Mutating a minibinder against a Clostridium botulinum sigma factor

Target sigma factor: MENIIKKAKEGDRASIVSIIEKYKPIIFKSAHKYNIPGYDFQDLVQHGYLSVIKAIHKYTLGRNSYNGYFINSISLNFKALLKGEIKH

Starting minibinder: MTKEERLRARLLDIMREGVIIEAYGIDKAEIRRLIAGLEEILAASEDPDLKRQAAKYRAKLQRVLASA

In silico complex, binder last:
Amino acid sequence: MENIIKKAKEGDRASIVSIIEKYKPIIFKSAHKYNIPGYDFQDLVQHGYLSVIKAIHKYTLGRNSYNGYFINSISLNFKALLKGEIKH
Amino acid sequence: MTKEERLRARLLDIMREGVIIEAYGIDKAEIRRLIAGLEEILAASEDPDLKRQAAKYRAKLQRVLASA
């Protein structure tokens, strides 16, 4: 998994897709959970995809905690959107 | 999978590709290809909600294309 994240940081399309697909169930669960004025399900799913891409770039290789990092990053980005701290 | 389920999965795949393209560098040819895929969904779907979502994303990508 760490090597896939390294490739995704370098822009490898297949690695980025693989990581997004891994966390897609969490993204969908969050998109169903939150009711944010002005955002439909599709908008929230896109936000989740962006959250994964941001997490790819921010994750420090070698921490051996990537799964917890990605899940927490997705959750925090949805919570920030709900509070109006993130703009599109 | 039913027809509408396949079309919704395709919409979500198109959205994933669109987010990646916007994050790593807009390519107008790729954006036009995604728009064409959304038009195919609009032509094939009988689900009003799916058509609304596909039309909404198509409009977003058209704005991205116009501003690139």

All structures and binding effects described here are computed, not measured.

Design 1 applies p.Asp13Val, p.Arg16Ile, p.Ile21Met and p.Gln53Leu to the starting binder. Asp13 pairs with target Lys24, Arg16 meets target Val17, Ile20, Glu21 and Tyr49, Ile21 grazes target Arg13, and Gln53 touches target Gln42. The set is predicted to be very harmful. No reliable complex emerges, so the cause is unclear.

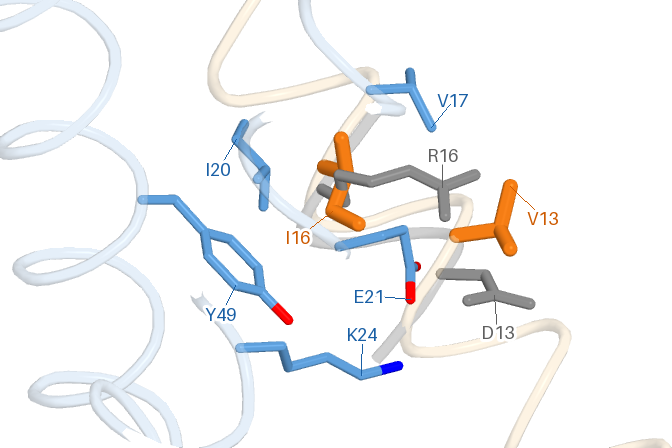
p.Arg16Ile and p.Asp13Val (old side chains gray, new orange) with target Val17, Glu21 and Lys24 (blue). Throughout, dashed lines are the polar contacts of just the one model drawn; the discussion ignores those that don't recur across predictions.

Design 2 makes p.Met15Val and p.Val64Met. Met15, on binder helix 1, lies against target Gln42, Val45 and Gln46, while Val64 has no lasting contact. This is expected to be a stronger binder and becomes the working design. Val15 trades target Val45 for Tyr49, and on binder helix 3, Gln53 and Tyr57 gain target Asp40 and Gln42, respectively. Binder Asp13 loses its salt bridge. The smaller side chain may let helix 3 settle closer, though neither mutation is tested alone.

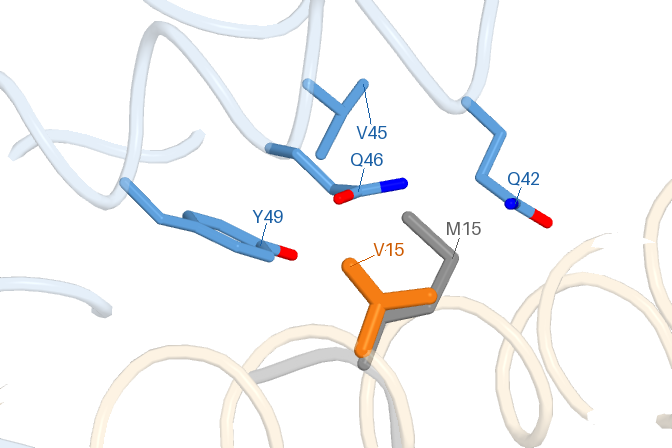
p.Met15Val with target Gln42, Val45, Gln46 and Tyr49.

Design 3 combines p.Arg16Phe, p.Val19Ile, p.Arg33Lys and p.Tyr57Phe. Arg16 pairs with target Glu21, Val19 touches target Gln46, Tyr49 and Leu50, Arg33 is free, and Tyr57 meets target Gln42 and Gln46. The combination is predicted to impair binding greatly. Phe16 keeps only the nonpolar contacts, Ile19 keeps valine's partners, and Phe57 loses target Gln42. Binder Leu12 also loses target Phe41, Val45 and Tyr49, suggesting that helix 1 shifts.

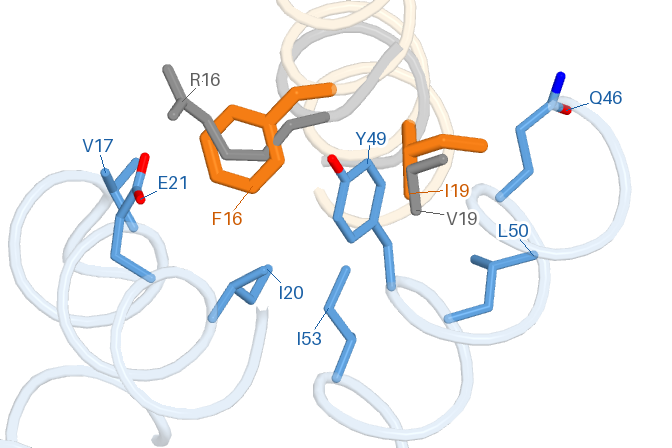
p.Arg16Phe and p.Val19Ile with target Glu21, Tyr49 and Leu50.

Design 4 carries p.Leu12Trp, p.Val15Tyr, p.Glu30Asp and p.Tyr57Leu. Leu12 sits among target Phe28, Phe41 and Val45, Val15 and Tyr57 share target Gln42 and Gln46, and Glu30 pairs with target Arg13. A much weaker binder is expected. Asp30 keeps its salt bridge, but Trp12 loses a backbone hydrogen bond to target Tyr49, Tyr15 retains only target Gln42, and Leu57 disengages. The two large rings may crowd the interface.

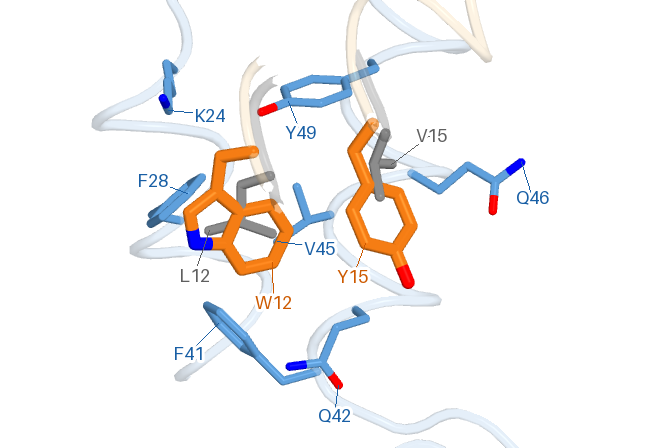
p.Leu12Trp and p.Val15Tyr with target Phe28, Phe41 and Tyr49.

Design 5 introduces p.Arg16Asp, p.Glu17Trp, p.Val19Leu and p.Tyr57Thr. Arg16 and Val19 both touch target Tyr49, Glu17 brushes target Arg13 and Val17, and Tyr57 meets target Gln42 and Gln46. These mutations are predicted to be very harmful. The binder cannot be placed with confidence; an acid near target Glu21 is one possible contributor.

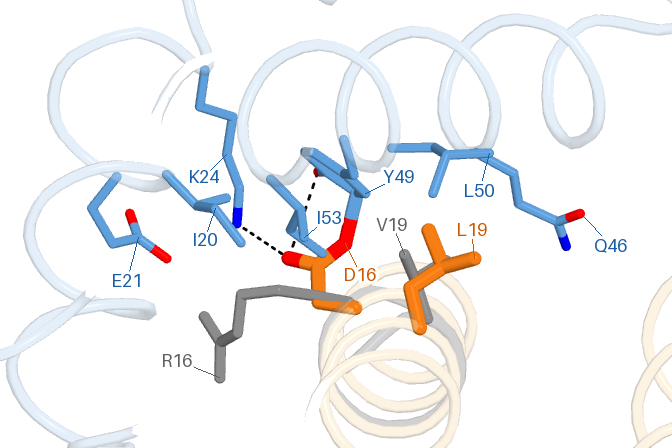
p.Arg16Asp and p.Val19Leu with target Glu21, Tyr49 and Leu50.

Design 6 makes p.Arg8Leu, p.Leu11Tyr, p.Gln53Leu and p.Lys60Arg. Arg8 and Leu11 just reach target Phe41 and Gln42, respectively. Gln53 hydrogen-bonds to the target's Gln42 backbone, and Lys60 to target Gln46. Binding is predicted to be severely impaired. There is no dependable pose to interpret, although leucine cannot form glutamine's side-chain hydrogen bond.

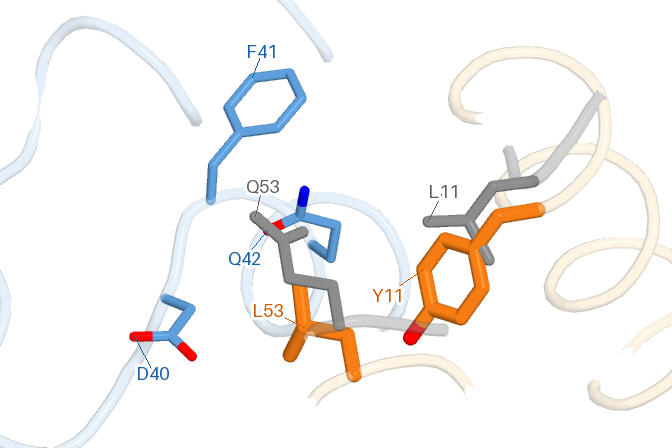
p.Gln53Leu and p.Leu11Tyr with target Asp40, Phe41 and Gln42.

Design 7 combines p.Ala9Ser, p.Leu11Phe, p.Ile21Leu and p.Glu46Lys. Leu11 grazes target Gln42 and Ile21 target Arg13, while the other two have no stable contact. The set is predicted to be helpful and enters the working design. Phe11 now rests against target Gln42, which binder Val15 releases, and the other new residues gain nothing. A flat ring against the amide may explain the benefit, but its share is not isolated.

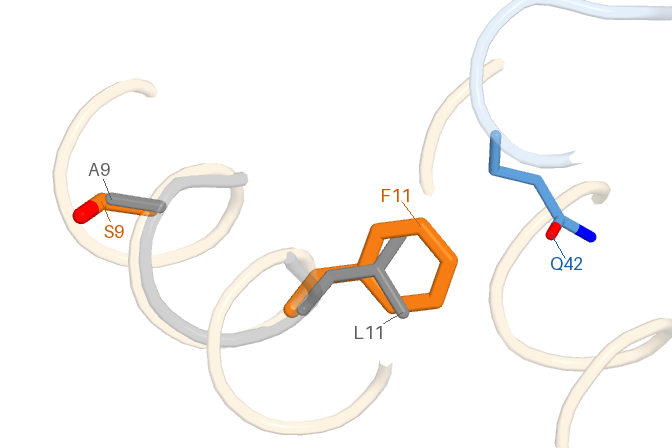
p.Leu11Phe and p.Ala9Ser with target Gln42.

Design 8 makes only p.Arg8Trp, where arginine skims target Phe41. The mutation is predicted to improve binding and is carried forward. Trp8 lies against that phenylalanine, probably burying nonpolar surface that the flexible, charged arginine leaves exposed.

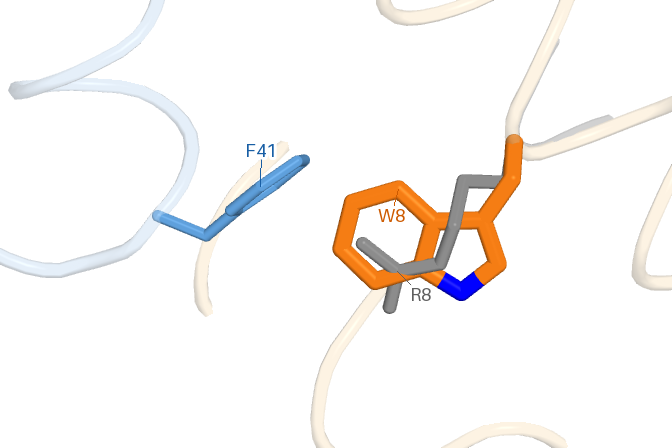
p.Arg8Trp with target Phe41.

Design 9 tests p.Gln53Ala. The glutamine touches target Asp40 and Gln42 and hydrogen-bonds to the latter's backbone. This is expected to be a weaker binder. Ala53 still touches target Gln42, but the hydrogen bond and the contact with target Asp40 are gone, which likely explains the cost. Binder Arg33 also comes near the like-charged target Arg13.

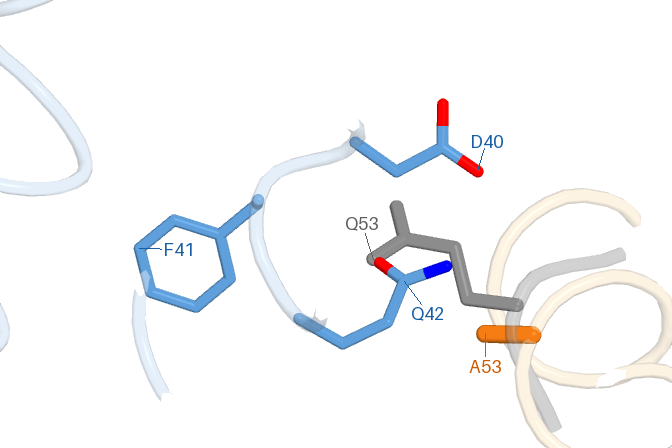
p.Gln53Ala with target Asp40, Phe41 and Gln42.

Design 10 carries p.Val15Ile, p.Arg16Met, p.Val19Ala and p.Ala29Gly. Binder Val15, Arg16 and Val19 surround target Tyr49, and Ala29 has no steady partner. The group is predicted to be very harmful. Ile15 adds target Gln42, Met16 lacks the salt bridge, and Ala19 keeps only target Leu50. Binder Tyr57 loses target Gln46 as well. A gap at position 19 plausibly contributes.

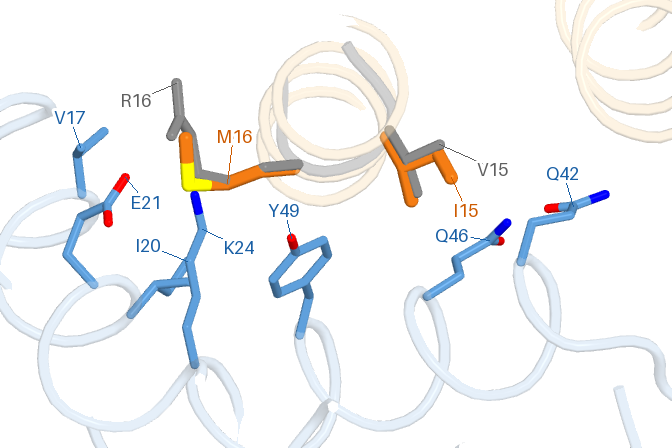
p.Arg16Met and p.Val15Ile with target Glu21, Gln42 and Tyr49.

Design 11 makes p.Ile31Leu on binder helix 2, at a position without lasting target contact. The swap is predicted to be harmless but brings no gain, and it is not kept. Leu31 also stays clear of the target, consistent with a conservative change outside the interface.

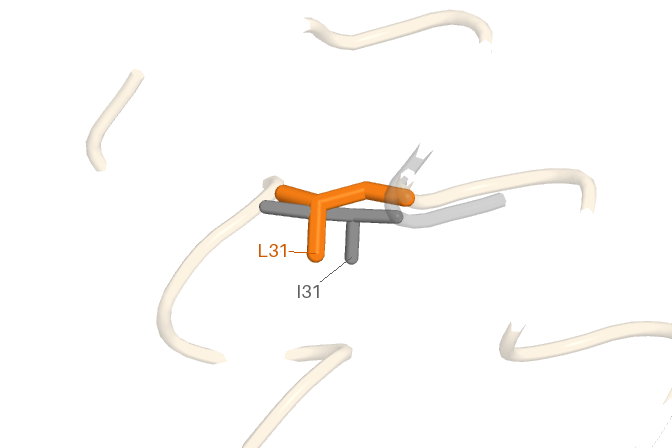
p.Ile31Leu, with no target residue near enough to draw.

Design 12 combines p.Arg16Leu, p.Gln53Ile, p.Lys56Glu and p.Tyr57Trp. Arg16 pairs with target Glu21 and Lys56 with target Asp40 and Asp43, while Gln53 and Tyr57 share target Gln42. It is expected to be a far weaker binder. Those salt bridges vanish, Leu16 loses target Val17, Ile53 lacks the hydrogen bond, and Trp57 makes only glancing contact. Reversing a charge beside two aspartates probably helps loosen helix 3.

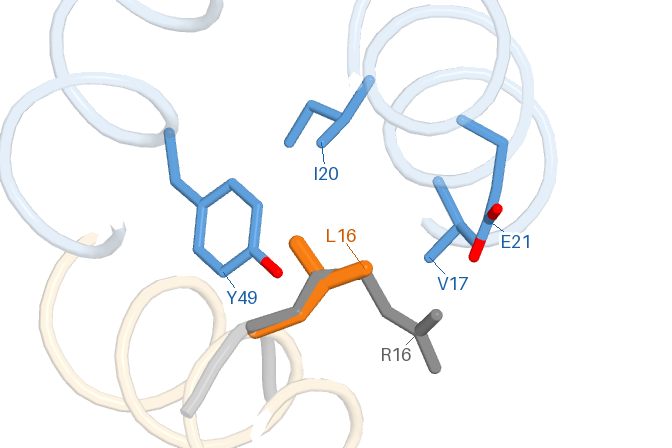
p.Arg16Leu with target Val17, Ile20, Glu21 and Tyr49.

Design 13 introduces p.Phe11Ile, p.Leu12Ala, p.Val19Ile and p.Lys56Tyr. Phe11 touches target Gln42, Leu12 the nonpolar patch around target Phe28, Val19 target Gln46, Tyr49 and Leu50, and Lys56 the two target aspartates. The mutations are predicted to impair binding severely. No trustworthy pose results, but emptying the patch and removing the salt bridges could both matter.

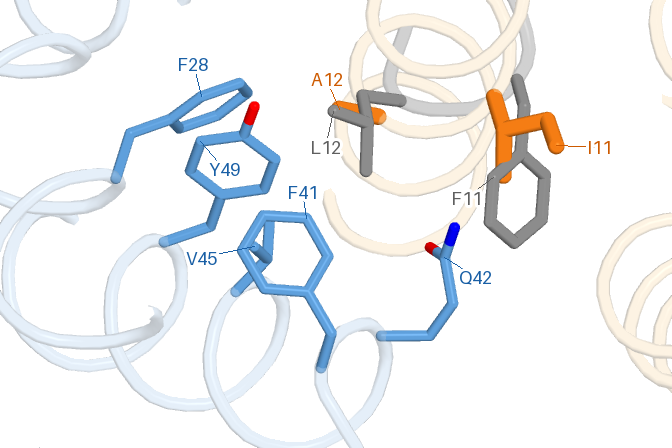
p.Leu12Ala and p.Phe11Ile with target Phe28, Phe41 and Gln42.

Design 14 tests p.Val19Gly, where valine meets target Gln46, Tyr49 and Leu50. This single mutation is predicted to be very harmful. Gly19 only brushes target Leu50 and Ile53, and binder Tyr57 loses target Gln46. Glycine probably leaves a cavity and may also destabilize the helix.

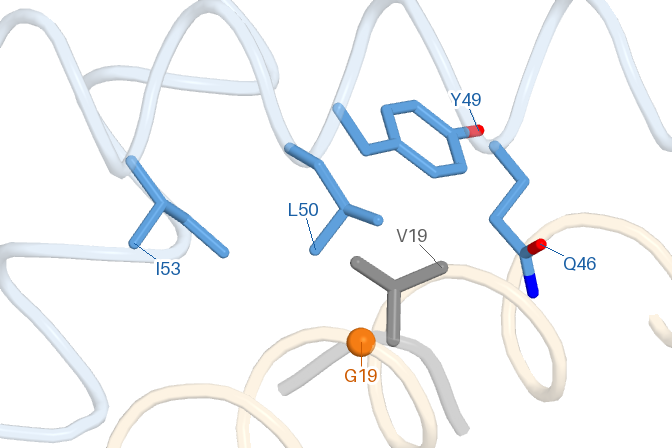
p.Val19Gly with target Gln46, Tyr49, Leu50 and Ile53.

Design 15 makes p.Arg16Glu. The arginine runs along target Val17, Ile20 and Tyr49 and pairs with target Glu21. A much weaker binder is expected. Glu16 finds a salt bridge to target Lys24, but loses target Val17 and sits close to target Glu21. Repulsion and poorer nonpolar contact seem to outweigh the new pairing.

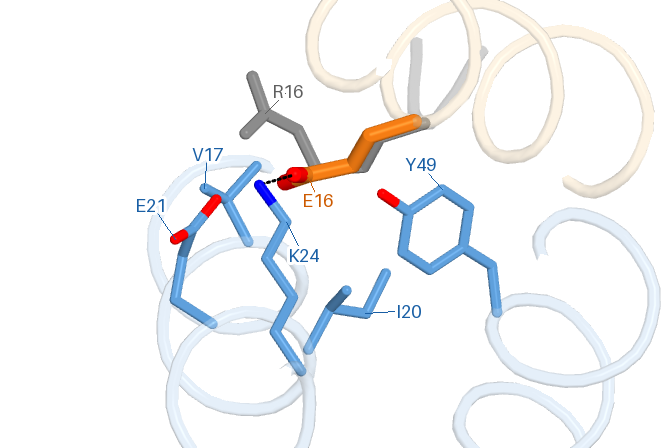
p.Arg16Glu with target Val17, Glu21 and Lys24.

Design 16 joins p.Phe11Leu with p.Tyr57His. Both old rings touch target Gln42, and the tyrosine also meets target Gln46. The pair is predicted to impair binding greatly. Leu11 has no stable contact, His57 keeps only target Gln46, and binder Leu12 loses target Phe41, Val45 and Tyr49. Uncovering target Gln42 from both sides may unsettle the neighboring patch.

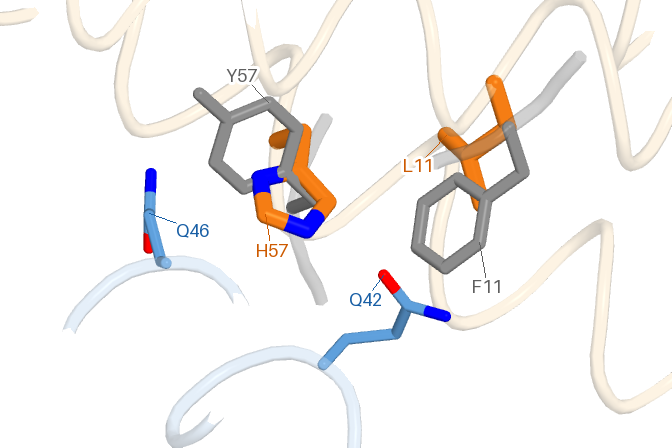
p.Tyr57His and p.Phe11Leu with target Gln42 and Gln46.

Design 17 carries p.Phe11Tyr, p.Val19Arg, p.Gln53Ile and p.Lys56Gln. Phe11 and Gln53 touch target Gln42, Val19 lies by target Tyr49 and Leu50, and Lys56 pairs with target Asp40 and Asp43. The set is predicted to be very harmful. The binder's placement is uncertain, though a long, charged arginine probably suits valine's largely nonpolar site poorly.

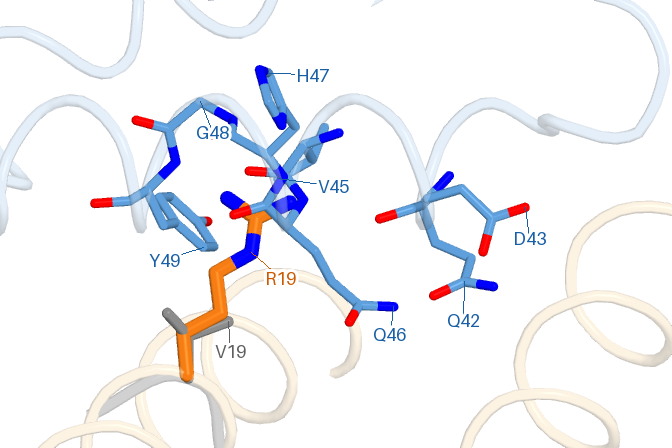
p.Val19Arg, laid onto the working design's pose, with target Val45, Gln46 and Tyr49.

Design 18 tests p.Arg16Met alone, replacing the partner of target Val17, Ile20, Glu21 and Tyr49. It is predicted to be harmless, with no advantage, so arginine stays. Met16 keeps the nonpolar contacts without the salt bridge. This suggests that a long, flexible chain matters more here than positive charge, and that design 10 suffers from its other mutations or their combination.

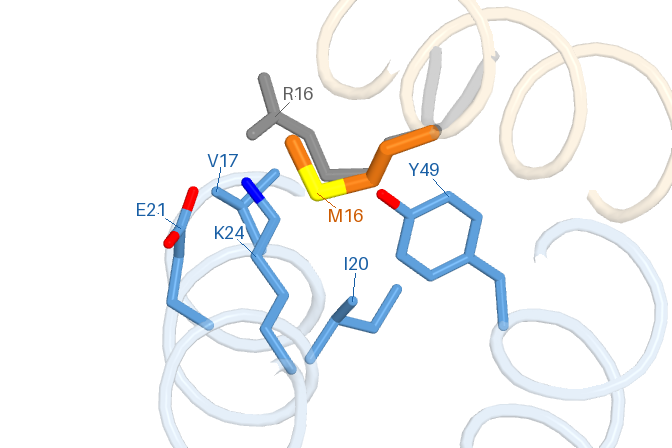
p.Arg16Met with target Val17, Ile20, Glu21 and Tyr49.

Design 19 tests p.Val19Ile alone, opposite target Gln46, Tyr49 and Leu50. Predicted binding is about unchanged, and valine stays. Ile19 holds target Gln46 and Tyr49 but not Leu50, so a similarly branched side chain appears to fill the site adequately.

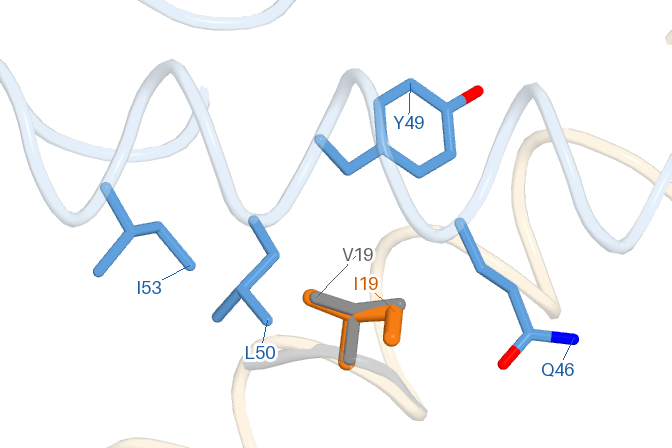
p.Val19Ile with target Gln46, Tyr49, Leu50 and Ile53.

The best overall is design 8, carrying p.Arg8Trp, p.Ala9Ser, p.Leu11Phe, p.Met15Val, p.Ile21Leu, p.Glu46Lys and p.Val64Met. It is expected to be a far stronger binder than the start, and its interface is modelled with confidence.

Final minibinder: MTKEERLWSRFLDIVREGVILEAYGIDKAEIRRLIAGLEEILAASKDPDLKRQAAKYRAKLQRMLASA

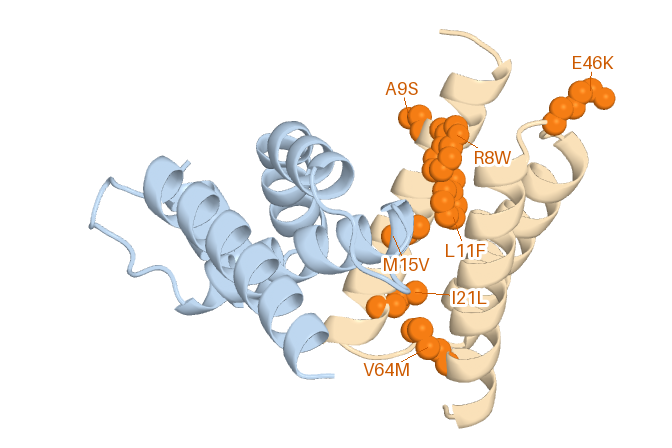
The final complex, with the target pale blue, the binder pale orange and mutated side chains as orange spheres.

Against this target, the predictions favor a largely nonpolar face on binder helix 1. Tryptophan at 8 covers target Phe41, the one gain traced to a single mutation. Position 16 suits a long arginine or methionine, and position 19 valine or isoleucine. Phenylalanine at 11, leucine at 12 and valine at 15 are also favored, though only on evidence from grouped mutations. Binder Ile20, Ala23 and Tyr24 extend this face but are untested.

On helix 3, the predictions favor glutamine at 53 for its hydrogen bond to the target backbone. Grouped mutations also support keeping lysine at 56 beside target Asp40 and Asp43, and tyrosine at 57 across target Gln42 and Gln46. The clearest things to avoid are an acid at binder position 16, glycine at 19 and alanine at 53. Bulky rings at 12 and 15 and a negative charge at 56 are suspect as well.